Scientist: We have a nanobody (VHH) designed against a tetratricopeptide repeat protein from Methanosarcinaceae.

Target: MGFLDSLFKKKVEGKTAEEWYALGVRENDPEKKIEYFDKVLKLKPDFAGVWNLRGLEFVVLKRYEEAIASFDKALEIRPVYPEAKYNKEDAETELRKIKASEAKAGEKGEEGTVERKET

Starting design: QLQLVESGGGLVQAGGSLRLSCTASGRGYYMGWFRQGPGKEREFVALIRWSSGKAYYADSVKGRFTISRDNAKNTLYLQMNSLKSEDTAVYYCAASNPYLTGGDNNYYWGKGTRVTVSS

How does the binder sit?

Colleague: It lies across several helices and an adjoining loop. Numbering each chain sequentially, without an antibody scheme, binder R49, K54 and Y56 meet target D90, while binder Y30, S96 and Y107 surround target E83. Binder F44 and L47 rest on target P82, and binder P98 and Y99 on target L53. These structures and all the outcomes are predictions, with no measurements behind them.

Scientist: Does D104E tend to improve or spoil binding?

Colleague: It is predicted to do neither, so D104 stays. Binder D104 has a backbone hydrogen bond with target R78, whereas the longer glutamate only grazes it. That bond may contribute little.

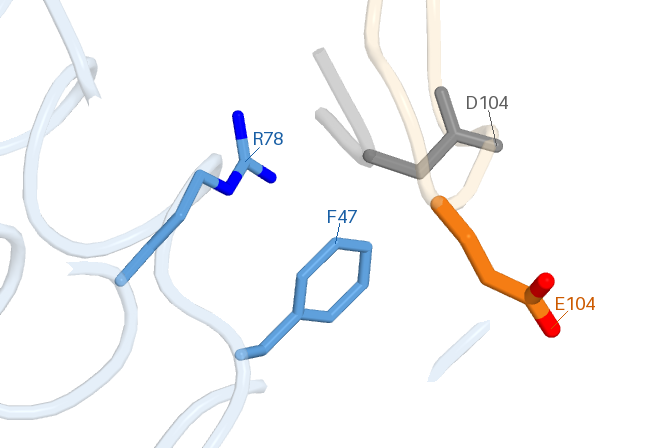
D104E near target F47 and R78, with the old side chain gray, the new one orange and target residues blue. Each close-up shows one of several predicted models, with close polar atoms joined by dashes; the discussion ignores those that don't recur across predictions.

Scientist: Does R49F reduce affinity for the target?

Colleague: Yes, predicted affinity falls sharply, so R49 stays. The arginine hydrogen-bonds to target N87 and forms a salt bridge with target D90. Phenylalanine can do neither, which probably explains the loss, though its own placement is uncertain.

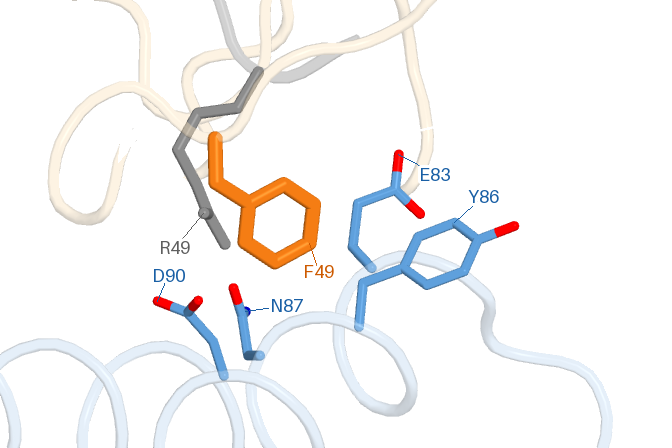
R49F with target E83, Y86, N87 and D90.

Scientist: Does Y30L hurt binding?

Colleague: No, modelled binding is essentially unchanged, and Y30 remains. Leucine still rests against target E83 but lacks tyrosine's hydrogen bond to target N87, suggesting that bond is dispensable. Binder L47 also trades contact with target E83 for Y86.

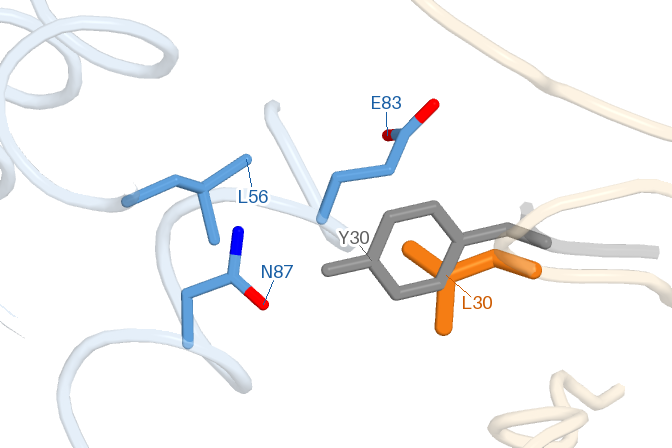
Y30L with target L56, E83 and N87.

Scientist: Is binding diminished in the P98G mutant?

Colleague: Yes, it is predicted to be, so we keep P98. Proline lies against target L53 and has a backbone hydrogen bond with target Y21. Glycine cannot be placed reliably; it may both give up nonpolar contact and loosen the loop.

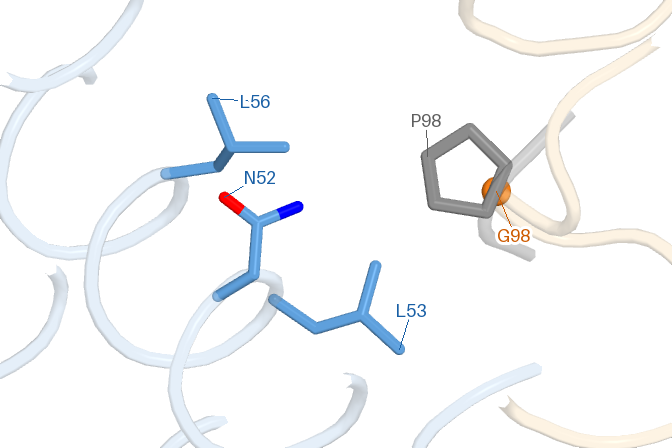
P98G with target N52, L53 and L56.

Scientist: If I dropped Y107N from the panel, would I miss a better binder?

Colleague: No, it is expected to bind about the same, and Y107 stays. Tyrosine leans on target E83 and hydrogen-bonds to it, while the shorter asparagine hardly reaches it. Those tyrosine contacts apparently add little.

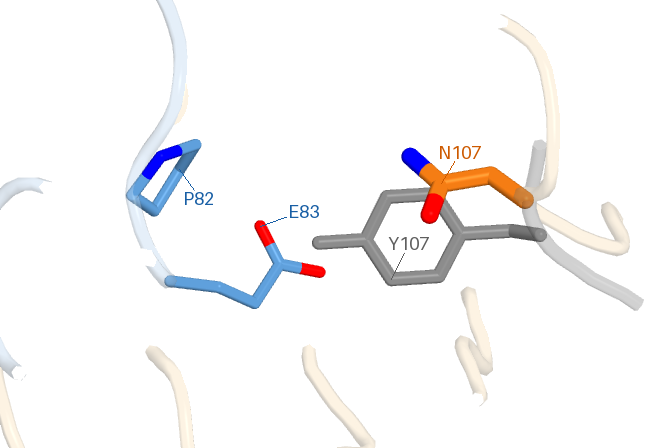
Y107N with target P82 and E83.

Scientist: True or false: Y99H binds less tightly than the working design.

Colleague: True, by prediction, so it is set aside. Binder Y99 covers target L53 and hydrogen-bonds to target E57. Histidine's position is unresolved, but its smaller, more polar ring may struggle to serve both.

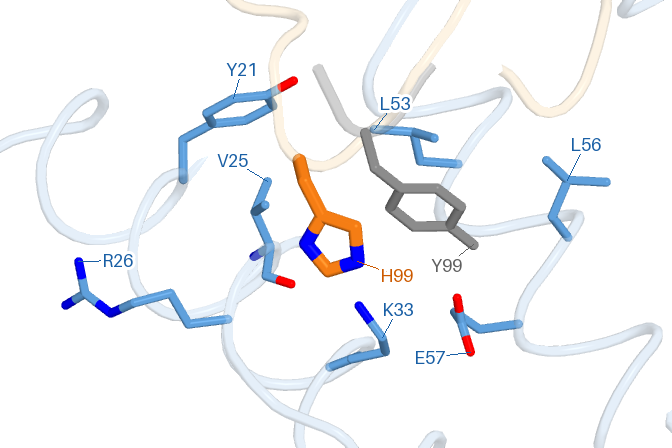
Y99H among target residues including V25, L53 and E57.

Scientist: Would L47F tend to improve binding or spoil it?

Colleague: Neither, in the predictions, so L47 remains. Leucine touches target P82 and E83, and phenylalanine extends that to target Y86. The extra contact brings no evident benefit.

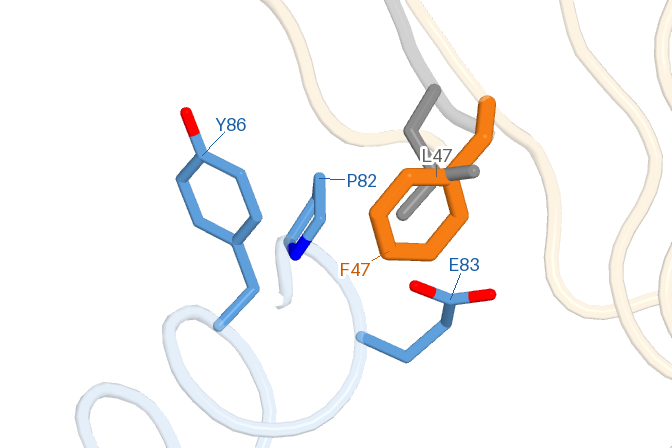
Binder edit L47F with target P82, E83 and Y86.

Scientist: Does Y99N lower the binder's affinity?

Colleague: Yes, computed affinity decreases, and Y99 stays. Asparagine has no dependable modelled position. It can form hydrogen bonds, but is probably too short to reach target E57 and too polar to replace a ring against target L53.

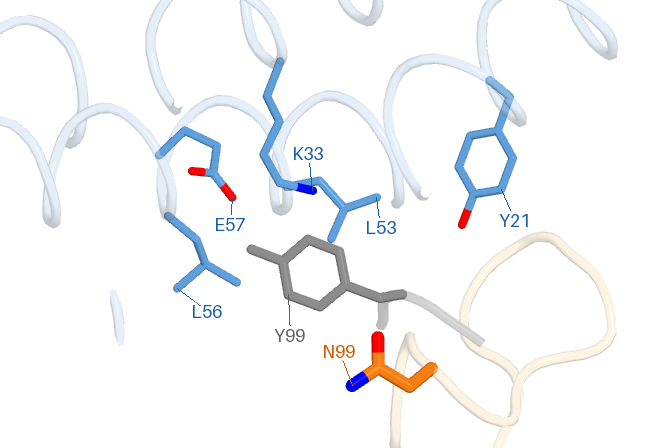
Y99N laid onto the earlier design's pose, near target L53, L56 and E57.

Scientist: Does Y99T hurt binding?

Colleague: Yes, it is predicted to hurt, so we again keep Y99. Where threonine sits is unclear. Its hydroxyl lies close to the backbone, so it presumably lacks tyrosine's reach across target L53 to E57.

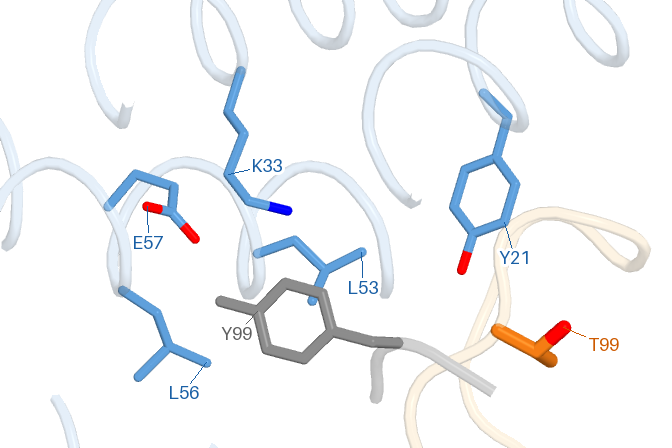
Y99T laid onto the earlier design's pose, near target L53, L56 and E57.

Scientist: Is binding diminished with R49H?

Colleague: Yes, modelled binding is diminished, and R49 remains. Histidine cannot be located with confidence. Being shorter and mostly neutral, it is unlikely to reproduce arginine's hydrogen bond to target N87 and charge pairing with target D90.

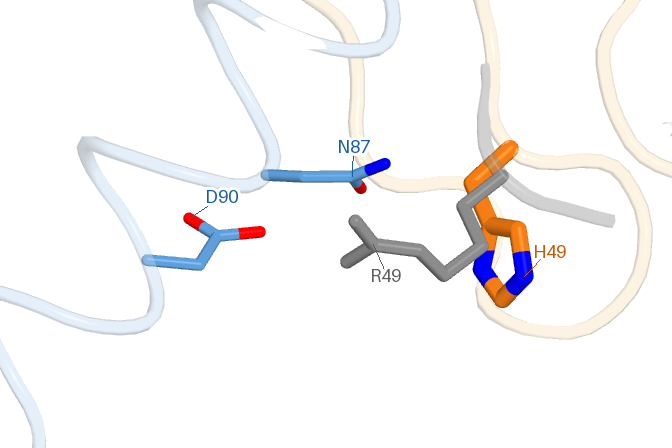
R49H with target N87 and D90.

Scientist: If I dropped Y107R, would I miss a better binder?

Colleague: Yes, keep it; it is predicted to bind better and becomes the working design. Arginine replaces tyrosine's hydrogen bond and ring contact at target E83 with a salt bridge. It also approaches the positive target R78, but the attraction seems to outweigh that repulsion.

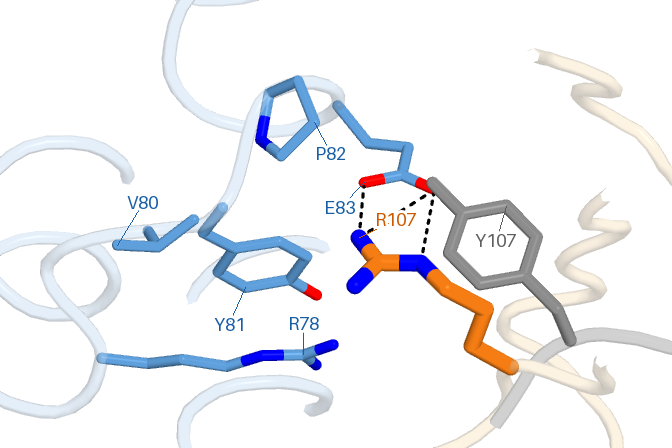
Y107R with target R78, Y81, P82 and E83.

Scientist: True or false: R107E binds less tightly than this working design.

Colleague: True, it is expected to bind far less tightly, so R107 stays. Glutamate has no trustworthy placement, but it cannot keep the salt bridge to target E83 and would probably repel that residue. Nearby target R78 apparently does not compensate.

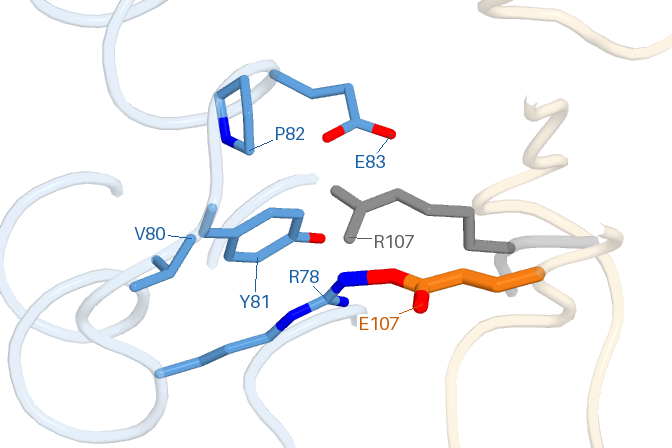
R107E with target R78, Y81, P82 and E83.

Scientist: Does Y30F tend to improve or spoil binding?

Colleague: It greatly improves predicted binding, and joins R107 in the working design. The ring stays against target E83, while the hydrogen bond to target N87 disappears with the hydroxyl. Binder Y29 now hydrogen-bonds to target N52 and rests on target L56, binder N106 hydrogen-bonds to target Y21, and binder Y99 leaves target L53.

Perhaps a ring without the hydroxyl lets the loops settle more favorably. Leucine also removed the hydroxyl and gained nothing, which hints that the ring matters, though that mutant lacked R107.

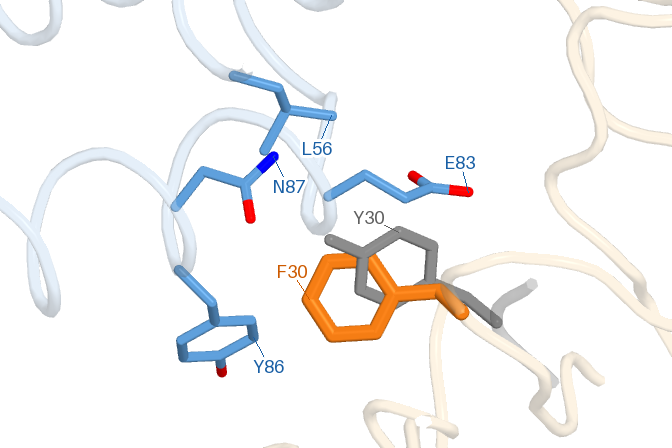
Y30F with target L56, E83, Y86 and N87.

Scientist: With F30 present, does R107Y reduce affinity?

Colleague: Yes, computed affinity drops steeply, so we retain R107. Tyrosine again touches and hydrogen-bonds to target E83, but the salt bridge is gone. Binder Y29 also loses target N52 and L56, and binder N105 comes off target R78. The arrangement seen with F30 may therefore depend on R107.

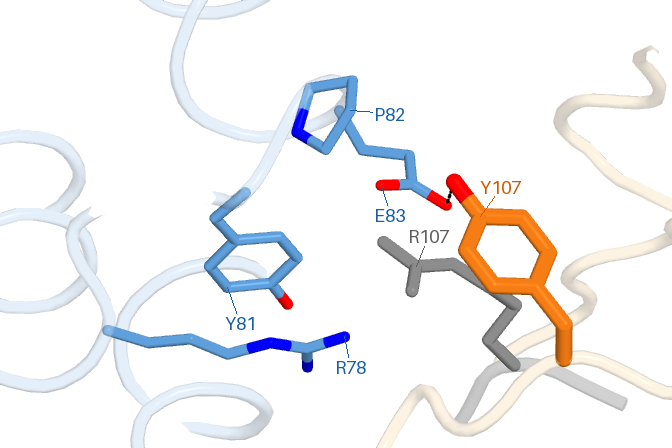
R107Y with target R78, Y81, P82 and E83.

Scientist: Does Y29V hurt binding?

Colleague: Yes, it hurts modelled binding badly, and Y29 stays. Tyrosine hydrogen-bonds to target N52 and lies against target L56, whereas valine makes no lasting contact, probably for lack of reach and a hydroxyl. The binder shifts: its Y99 moves from target V25 to L53 and its D104 meets target F47, while its Y56 and N105 no longer rest on target D90 and R78, respectively.

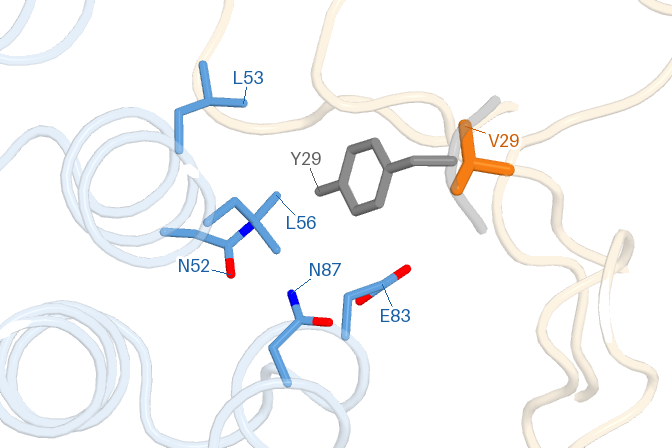
Y29V among target residues including N52, L53 and L56.

Scientist: Is binding diminished when R49H is made in the current working design?

Colleague: Yes, predicted binding is greatly diminished, so R49 remains. Histidine sits against target Y86 in place of arginine's bonds to target N87 and D90. The binder moves, with its Y29 losing target N52 and L56, its Y56 leaving target Y86, and its Y99 regaining target L53. Arginine may help hold the whole orientation.

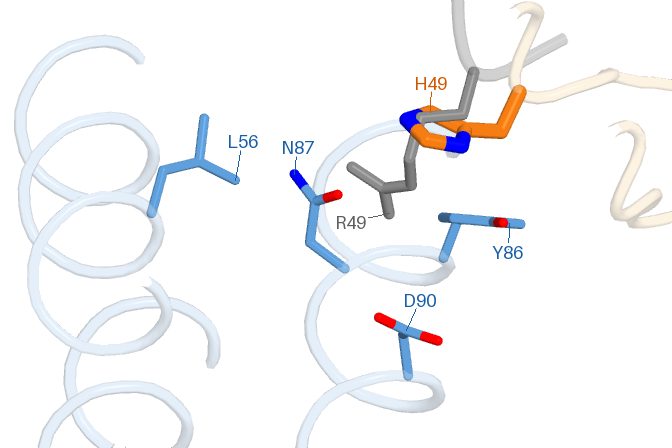
R49H with target L56, Y86, N87 and D90.

Scientist: If I dropped K54N, would I miss a better binder?

Colleague: No, drop it; expected binding declines sharply, and K54 stays. Lysine forms a salt bridge with target D90, while the short, neutral asparagine finds no stable partner. Binder Y29 loses target N52 and L56, and binder N106 loses target Y21. Binder P98 gains target L56, and binder Y99 regains target L53 and E57, but these contacts apparently cannot make up the loss.

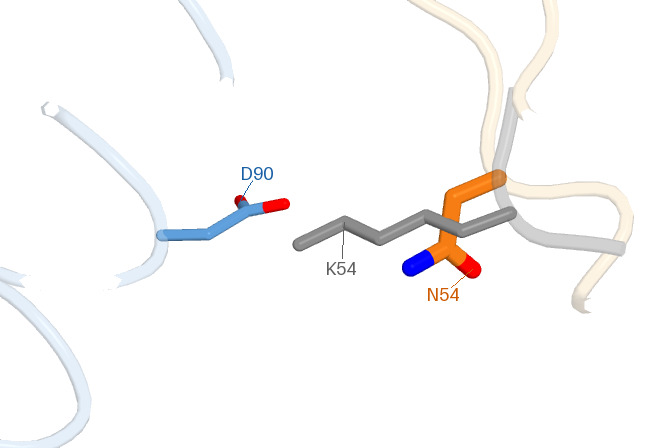
K54N with target D90.

Scientist: Which design comes out best overall?

Colleague: Y30F/Y107R, which is predicted to bind far better than the start and has a confidently modelled interface.

Final design: QLQLVESGGGLVQAGGSLRLSCTASGRGYFMGWFRQGPGKEREFVALIRWSSGKAYYADSVKGRFTISRDNAKNTLYLQMNSLKSEDTAVYYCAASNPYLTGGDNNRYWGKGTRVTVSS

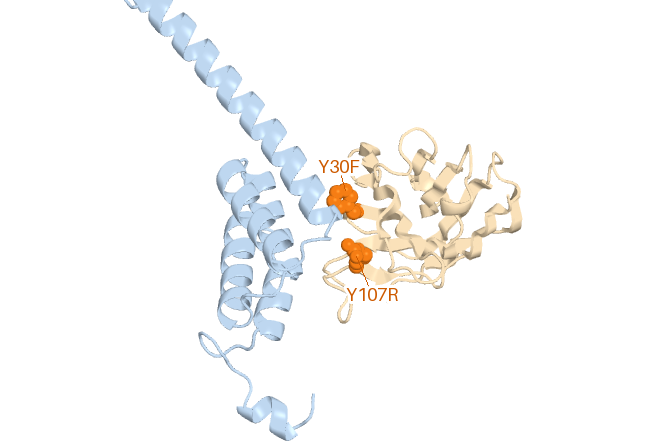
The whole final complex, with the target pale blue, the binder pale orange and the Y30F/Y107R side chains as orange spheres.

Scientist: So what does this target want from a binder?

Colleague: The predictions favor long, positive side chains facing its acidic residues: binder R49 and K54 at target D90, and binder R107 at target E83. They also favor phenylalanine at binder position 30, against target E83, and tyrosine at 29, whose ring and hydroxyl suit target L56 and N52.

Binder P98, against target L53, is preferred to glycine. Binder Y99 is preferred to the smaller polar residues tried, although those comparisons come from the starting design, and in the final one it contacts target V25. Binder F44 and L47 cover target P82, and binder Y56 lies on target Y86 and D90, though no edit probes F44 or Y56. The starting design tolerates L47F and D104E without gain.

The predictions argue against removing the positive charge at binder positions 49, 54 or 107, placing an acid at 107, or shrinking the side chains at 29, 98 or 99.